Designing an antibody Fv against NADH-quinone oxidoreductase subunit F

The target is NADH-quinone oxidoreductase subunit F: MKIKVCIGSACHVKGSRRVVEGLQYQIAERKLKDKINLGGVFCMGRCEEGVCVTVDDKFYSVAPDKVKEFFETEVLPLVK

The starting Fv, with heavy (HC) and light (LC) chains each numbered sequentially: VH: EVKLVESEGGLVQPGSSMKFSCTASGFTFDDSIMAWVRQVPGKGLEWVANILWTEDVTDYLDSLKSRFIISRDNAKNILYLQMSSLKSEDTATYYCARAAHSGDMDYWGQGTTLTVSS VL: DIVMTQSQKFMSTSVGDRVSVTCKASQNIRNFLAWYQQKPGQSPKALIYSATNRLSGVPDRFTGSGSGTDFTLTINNVQSEDLAYFCQQLKNYPLTFGGGTKLEIK

Backbone model:
Amino acid sequence: MKIKVCIGSACHVKGSRRVVEGLQYQIAERKLKDKINLGGVFCMGRCEEGVCVTVDDKFYSVAPDKVKEFFETEVLPLVK
Amino acid sequence: EVKLVESEGGLVQPGSSMKFSCTASGFTFDDSIMAWVRQVPGKGLEWVANILWTEDVTDYLDSLKSRFIISRDNAKNILYLQMSSLKSEDTATYYCARAAHSGDMDYWGQGTTLTVSS
Amino acid sequence: DIVMTQSQKFMSTSVGDRVSVTCKASQNIRNFLAWYQQKPGQSPKALIYSATNRLSGVPDRFTGSGSGTDFTLTINNVQSEDLAYFCQQLKNYPLTFGGGTKLEIK
């Protein structure tokens, strides 16, 4: 599973650092480092709505204070 | 003043390993996106890898990711590139660079030369 | 991979001239493009980010233009030094560079 977080200028201002660190925490807490690859990109083309995140190329807008909820609802069900 | 200083390069045989370090000063290192870029003789520039301000979020040129490991020590302000199973094609000058959030490499080290030759 | 093409490998010019260095992307990269200058024996220096924005300390004789697939670095008042110019796309990994354009001063 590949998760990419937008780290470009617009998403940086909206808190992409907190999203990256929140996802790292969730991955580490559940011991999923060998199943989930976390990366960063400078462009997703949709940075107006929040911090842009893709999970295996599916697009999400993730608020920095909603990372745990996002991970539990949209990421965990897809981990095999 | 931002400074990025790569460790000394070298001449190695194919199949060898090499580790470069890059010492950073003049900016908040643990707040930065860092990169390695290489320049192959007679060719242009080739992006190798990025690492985010955390020590474990990385992206690589796919052809290198099985042999190259980017890492950082935020306590010491050092960026690393561990290279294994070196090939003659890896002969290049390797640059430590800082990336802005616009993605551009806004500061570059002086470069360090790796020669892989039998 | 996004291929960045600088079709002119060498360009002849004279001190004081205006010259345009071009870069073409194999797909739409919006404005996710940077321009770099490299002097012989030195590391690259960033000039332009986001296709059109000069980095701090870069003279206004350097102008970036274009978006999408076609980009131009315009250099007014060319200086007497041999210089190479590279573009880089930042939209998708791998973050590919153009092959470079070297100015040859007559």
């Amino acid at each position: 599973m590949k998760i990419k977080v937008c780290i470009g200028s617009a998403c940086h201002v909206k808190g992409s650092r907190r999203v990256v660190e929140g996802l790292q925490y969730q991955i580490a807490e559940r011991k999923l480092k060998d199943k989930i690859n976390l990366g960063g990109v400078f462009c997703m083309g949709r940075c107006e709505e929040g911090v842009c995140v893709t999970v295996d190329d599916k697009f999400y807008s993730v608020a920095p204070d909603k990372v745990k909820e996002f991970f539990e609802t949209e990421v965990l069900p897809l981990v095999k | 003043e931002v400074k990025l200083v790569e460790s000394e390069g070298g001449l190695v045989q194919p199949g060898s390993s090499m580790k470069f370090s890059c010492t950073a000063s003049g900016f908040t290192f643990d707040d930065s996106i860092m990169a390695w870029v290489r320049q192959v003789p007679g060719k242009g520039l080739e992006w190798v890898a990025n690492i985010l301000w955390t020590e474990d979020v990385t992206d690589y040129l796919d052809s290198l990711k099985s042999r190259f490991i980017i890492s950082r020590d935020n306590a010491k302000n050092i960026l690393y590139l561990q290279m294994s199973s070196l090939k003659s094609e890896d002969t290049a000058t390797y640059y430590c660079a800082r990336a802005a959030h616009s993605g551009d490499m806004d500061y570059w080290g002086q470069g360090t030369t790796l020669t892989v030759s039998s | 991979d996004i291929v960045m093409t600088q079709s002119q490998k060498f360009m002849s010019t004279s001190v004081g001239d205006r010259v345009s260095v071009t870069c073409k992307a194999s797909q739409n990269i919006r404005n996710f493009l940077a321009w770099y200058q490299q002097k012989p024996g030195q590391s690259p220096k960033a000039l332009i980010y986001s296709a059109t924005n000069r980095l701090s300390g870069v003279p206004d004789r350097f102008t970036g233009s274009g978006s999408g697939t076609d980009f131009t670095l315009t250099i007014n008042n060319v200086q007497s030094e041999d210089l190479a110019y590279f573009c880089q796309q930042l939209k998708n990994y791998p973050l590919t560079f153009g092959g470079g354009t070297k100015l040859e001063i007559k």

Every structure and outcome here is a computed prediction, not a laboratory measurement.

Trial 1. The predicted outcome for HC I33K and S102A with LC F32M and L95D is a large loss against the parent, the best design so far. HC Ile33 and LC Leu95 originally rest against target Phe42, and the variant has no reliable pose. Burying two charges beside that ring is a plausible cause.

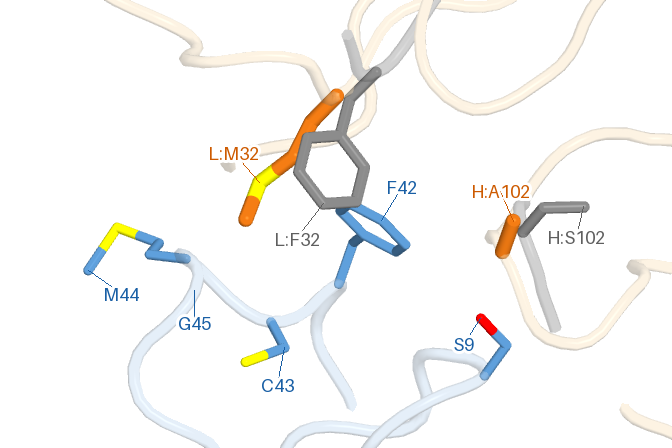
LC F32M and HC S102A near target Ser9, Phe42 and Cys43, with old side chains gray, new ones orange and target residues blue. Throughout, dashed lines are the polar contacts of just the one model drawn; some don't hold up in repeat predictions, and the text doesn't count them.

Trial 2. HC L52Y and V57A with LC Y93R and L95M are evaluated, and the result is a looser predicted binder than the parent. LC Tyr93 lies against target Gly40 and Val41, hydrogen-bonding to the Gly40 backbone. Arginine trades that for likely repulsion from target Lys2, while HC Tyr52 loses leucine's contact with target Val20.

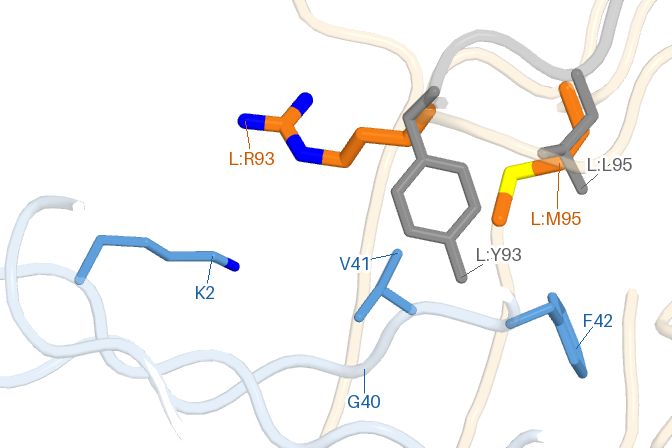
LC Y93R and L95M with target Lys2, Gly40, Val41 and Phe42.

Trial 3. Swap in HC G103W and the design ends up a far weaker predicted binder. This CDR-H3 glycine only grazes target Phe42, and with tryptophan no dependable pose emerges. There is probably no room for so large a ring.

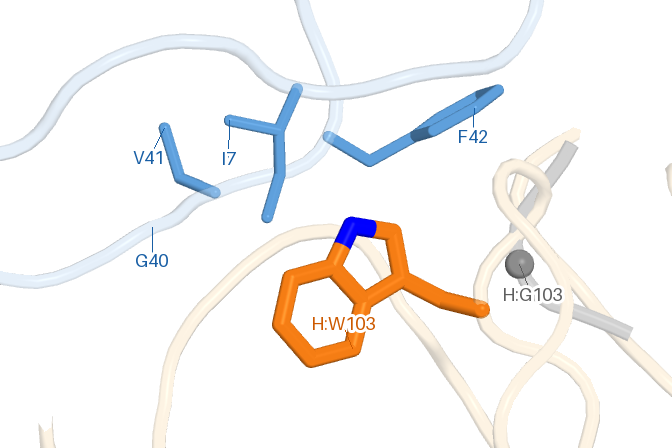
HC G103W with target Ile7, Gly40, Val41 and Phe42.

Trial 4. Carrying HC D59F with LC F32I and K91W, the design is expected to bind far more weakly than the parent. HC Asp59 forms a salt bridge with target Lys2 and a hydrogen bond to the target Gly40 backbone, and phenylalanine can make neither. LC Trp91 adds contact with target Met44, apparently too little to compensate.

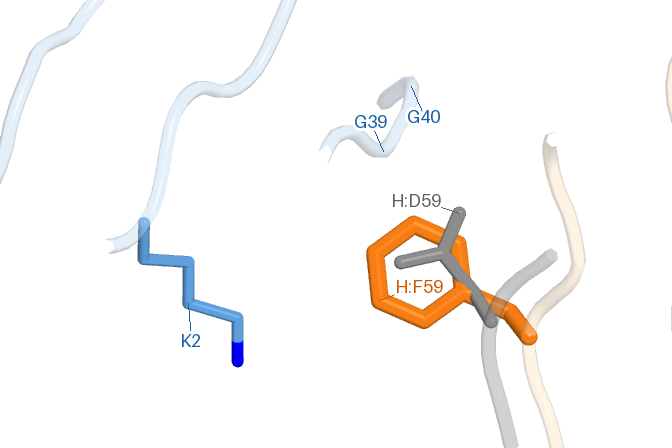
HC D59F with target Lys2, Gly39 and Gly40.

Trial 5. For HC V57A, the modelled binding outcome relative to the parent is a gain. The smaller CDR-H2 residue keeps target Leu38 but releases Gly39. Nearby, HC Trp53 and Asp56 exchange hydrogen bonds to target Glu21 and Gln24 for packing, and HC Trp53 reaches target Ile7. Less bulk may let the loop settle better. This design becomes the parent.

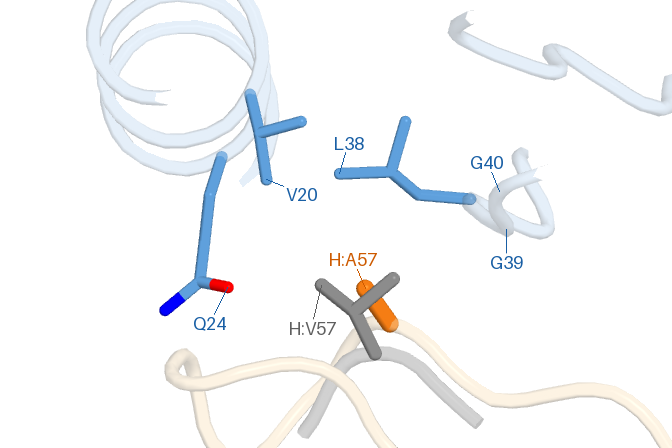
HC V57A with target Val20, Gln24, Leu38 and Gly39.

Trial 6. Under evaluation are HC D30A, D31Y and I33M, and predicted binding is looser than the parent's. In CDR-H1, HC Asp30 holds target Arg17 through a backbone hydrogen bond, and HC Asp31 through a salt bridge. Both links vanish, and tyrosine leaning on the arginine may be a poor substitute for an opposite charge.

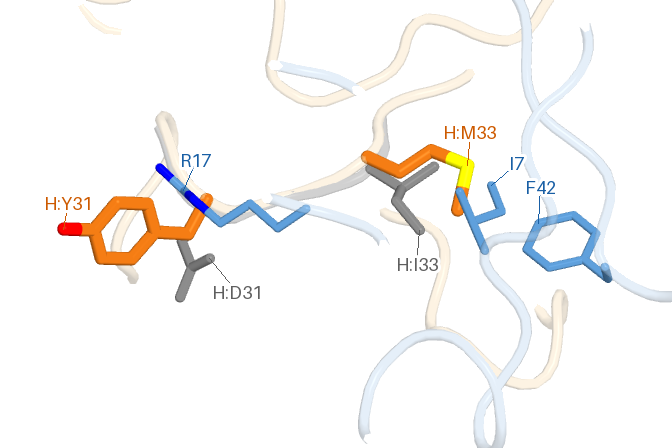
HC I33M and D31Y with target Ile7, Arg17 and Phe42.

Trial 7. Put in HC D31W, D56F, T58D and A99E, and computed binding ends up far weaker. The aromatic rings replace salt bridges to target Arg17 and Lys33 with simple packing, and HC position 58 loses its backbone pairing with target Leu38. HC Glu99 also presses a charge against nonpolar target Phe42. Any of these could contribute.

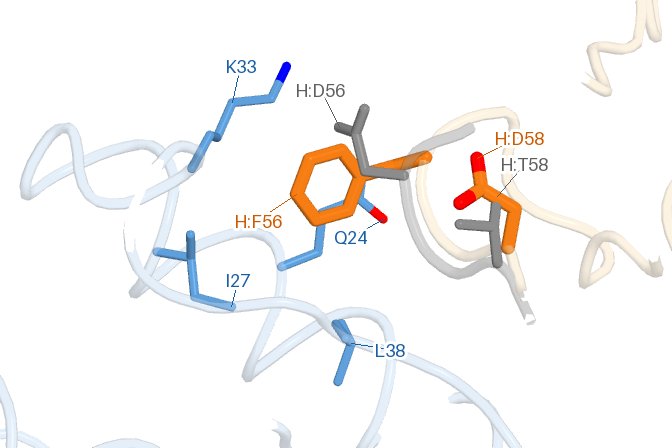
HC D56F and T58D with target Gln24, Ile27, Lys33 and Leu38.

Trial 8. With HC D56G and A99L plus LC L90F, the design is predicted to be a stronger binder than the parent. HC Leu99 and LC Phe90 both nestle against target Phe42, which their predecessors only brush. HC Gly56 gives up the salt bridge to target Lys33, while the HC Glu55 backbone gains a hydrogen bond to target Gln24. Better burial of the target's ring may explain the gain, and all three swaps carry forward.

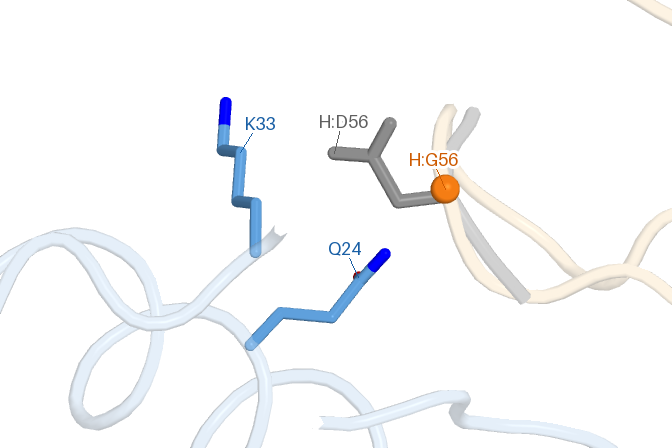
HC D56G with target Gln24 and Lys33.

Trial 9. The predicted outcome for HC S102D, set against the parent, is a wash. Aspartate in CDR-H3 turns a faint contact with target Ser9 into a hydrogen bond, but neighboring HC His101 loses one to the same residue. The two changes may cancel, and the parent stays.

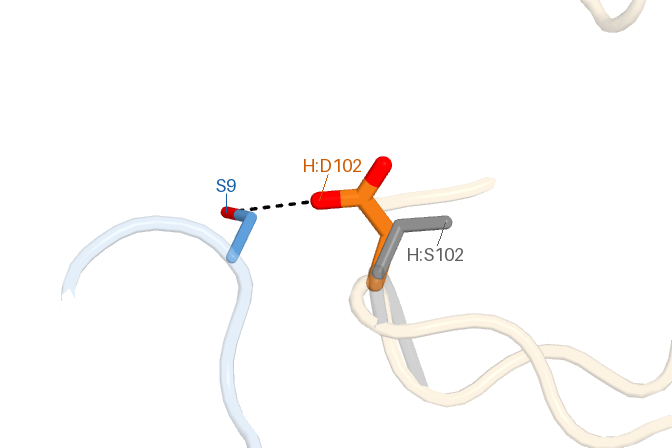
HC S102D with target Ser9.

Trial 10. This trial evaluates HC D30E and L99V with LC F32L and F90V, and modelled binding is looser than the parent's. The first three positions keep their partners, but LC Val90 scarcely reaches target Phe42. Two HC hydrogen bonds to target Gln24 also disappear, so the cost may be shared.

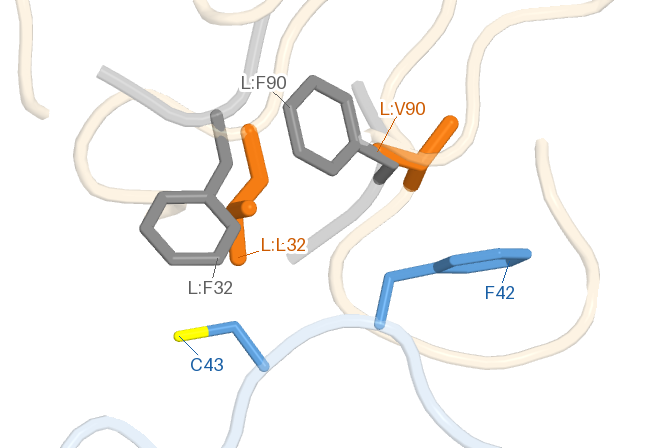
LC F32L and F90V with target Phe42 and Cys43.

Trial 11. Swap in HC L52T and the Fv comes out a weaker predicted binder. Leucine in CDR-H2 spans target Ile7 and Val20, whereas the shorter, more polar threonine hardly meets either. This hydrophobic patch seems to need leucine's reach and shape.

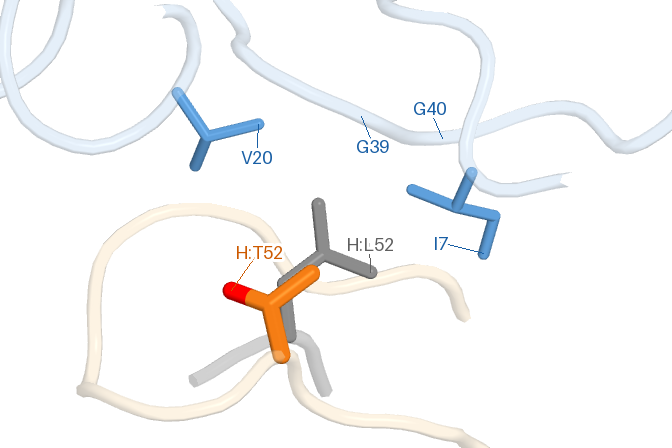
HC L52T with target Ile7, Val20, Gly39 and Gly40.

Trial 12. Carrying HC D31Y and D59H with LC F32Y and F90I, the Fv is expected to be a much weaker binder than the parent. HC His59 preserves the hydrogen bond to target Gly40, and both LC positions keep their packing. The clearest casualty is again the HC Asp31 salt bridge to target Arg17, though its share is not isolated.

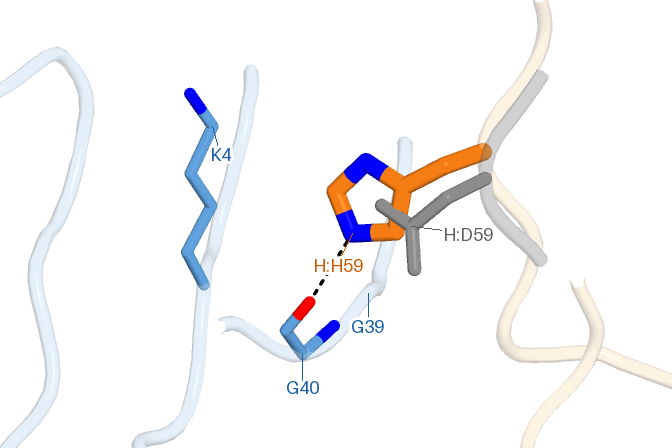
HC D59H with target Lys4, Gly39 and Gly40.

Trial 13. The computed binding outcome for HC L99F, compared with the parent, is a loss. Both side chains sit against target Phe42, but HC His101 loses its hydrogen bond to the target Ile7 backbone. The bulkier ring may nudge CDR-H3 out of place.

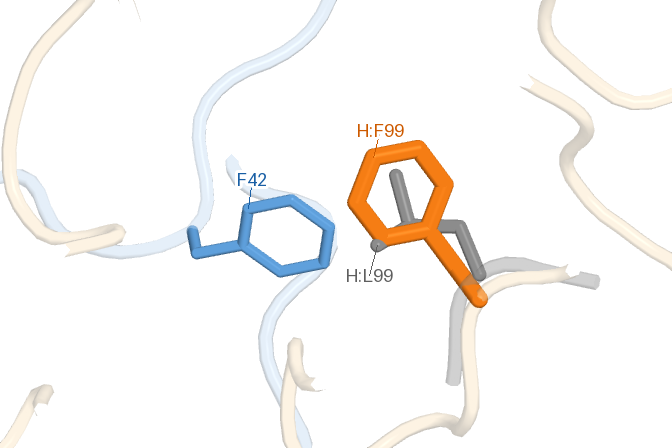
HC L99F with target Phe42.

Trial 14. HC T54S, L99R and H101Y with LC Y93L are tested, giving a far looser predicted binder than the parent. HC Tyr101 lacks histidine's hydrogen bonds to target Ile7 and His12, and HC Arg99 sets a charge against target Phe42. LC Leu93 holds target Val41 but drops Gly40 and Phe42. HC Ser54 keeps the bond to target Gln24, making it the least likely culprit.

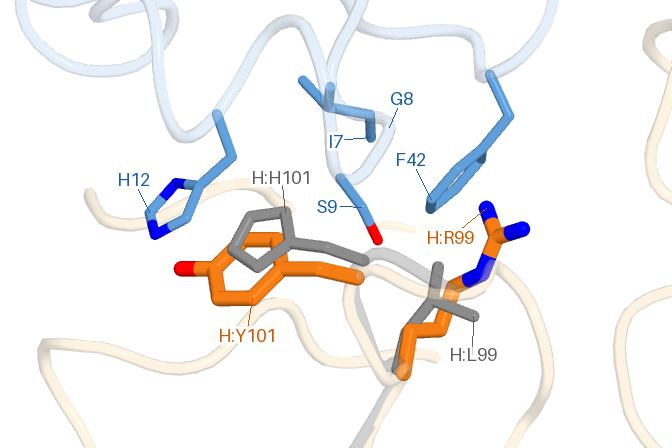
HC H101Y and L99R with target Ile7, Ser9, His12 and Phe42.

Trial 15. Introduce LC F90V and modelled binding ends up weaker. Valine in CDR-L3 only skims target Phe42, and HC His101 loses a backbone hydrogen bond to target Ser9. Made alone, this swap suggests that the larger ring's packing is worth keeping.

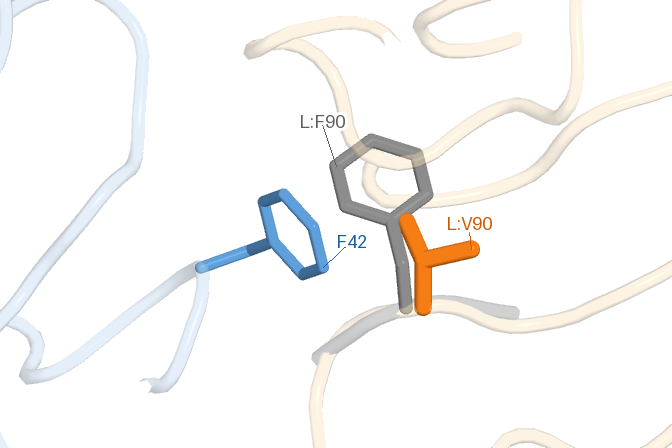
LC F90V with target Phe42.

Trial 16. Bearing HC D59N and S102D with LC F32A and T52S, the design is predicted to bind more strongly than the parent. HC Asn59 keeps the hydrogen bond to target Gly40 and adds packing there, while HC Asp102 bonds to target Ser9. LC position 32 shifts from target Cys43 to Met44, perhaps making room for LC Arg30, which now lies against that methionine and bonds to its backbone. LC position 52 has no consistent contact either way. No single swap can claim the gain, and all four carry forward.

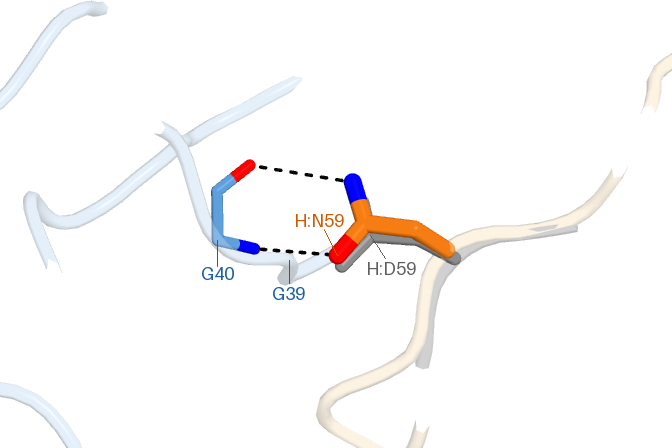
HC D59N with target Gly39 and Gly40.

Trial 17. For LC Y93P, the predicted outcome against the parent is a large loss. Tyrosine covers target Val41 and Phe42, but proline reaches only the valine. LC Ala32 and Lys91 also let go of target Met44, hinting that proline's constrained backbone disturbs the surrounding loops.

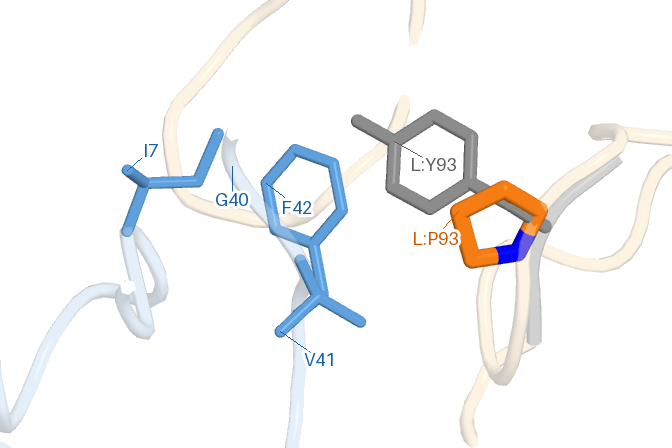
LC Y93P with target Ile7, Gly40, Val41 and Phe42.

Trial 18. Under evaluation are HC T54N and A57D with LC R30K, and computed binding is far looser than the parent's. HC Asn54 gains a hydrogen bond to target Gln24, but charged HC Asp57 loses alanine's packing against target Leu38. LC Lys30 keeps arginine's charge yet loses its hold on target Met44, suggesting that charge alone does not secure that contact.

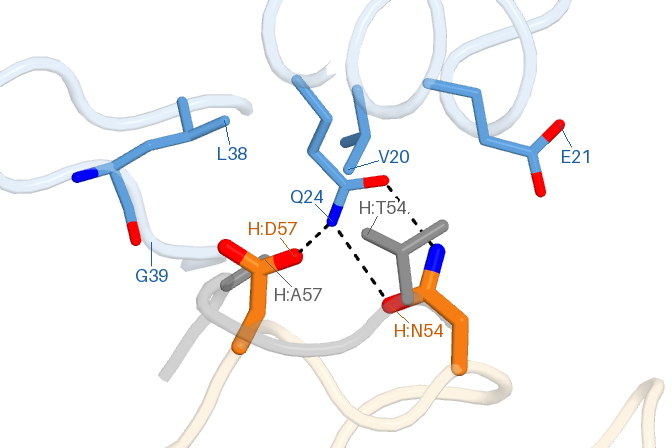
HC A57D and T54N with target Val20, Glu21, Gln24 and Leu38.

The best design is that of trial 16, predicted to bind far better than the start and with a confidently modelled interface. It carries HC D56G, V57A, D59N, A99L and S102D, plus LC F32A, T52S and L90F.

Its sequence: VH: EVKLVESEGGLVQPGSSMKFSCTASGFTFDDSIMAWVRQVPGKGLEWVANILWTEGATNYLDSLKSRFIISRDNAKNILYLQMSSLKSEDTATYYCARLAHDGDMDYWGQGTTLTVSS VL: DIVMTQSQKFMSTSVGDRVSVTCKASQNIRNALAWYQQKPGQSPKALIYSASNRLSGVPDRFTGSGSGTDFTLTINNVQSEDLAYFCQQFKNYPLTFGGGTKLEIK

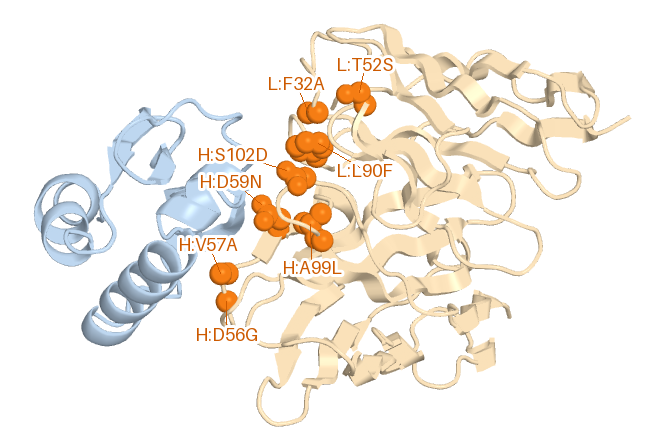
The final complex, with the target pale blue, the binder pale orange and side chains that differ from the start as orange spheres.

The predictions favor well-fitted nonpolar side chains over the target's hydrophobic patches. That means aromatic LC Phe90 and Tyr93 around target Phe42, HC Leu52 and Trp53 across target Ile7 and Val20, and small HC Ala57 beside target Leu38. At HC position 99, leucine fares better than phenylalanine, although its own contact with target Phe42 fades in the best design.

Around that core, they favor matched polar partners: HC Asp31 for target Arg17, HC His101 for target Ile7, Ser9 and His12, HC Asn59 for the target Gly40 backbone, and LC Arg30 for the target Met44 backbone. The evidence for these comes from combined swaps, as does the case against charges beside target Phe42 or Leu38. Single swaps argue more directly against bulky rings at HC positions 99 and 103, short side chains at HC 52 and LC 90, and proline at LC 93.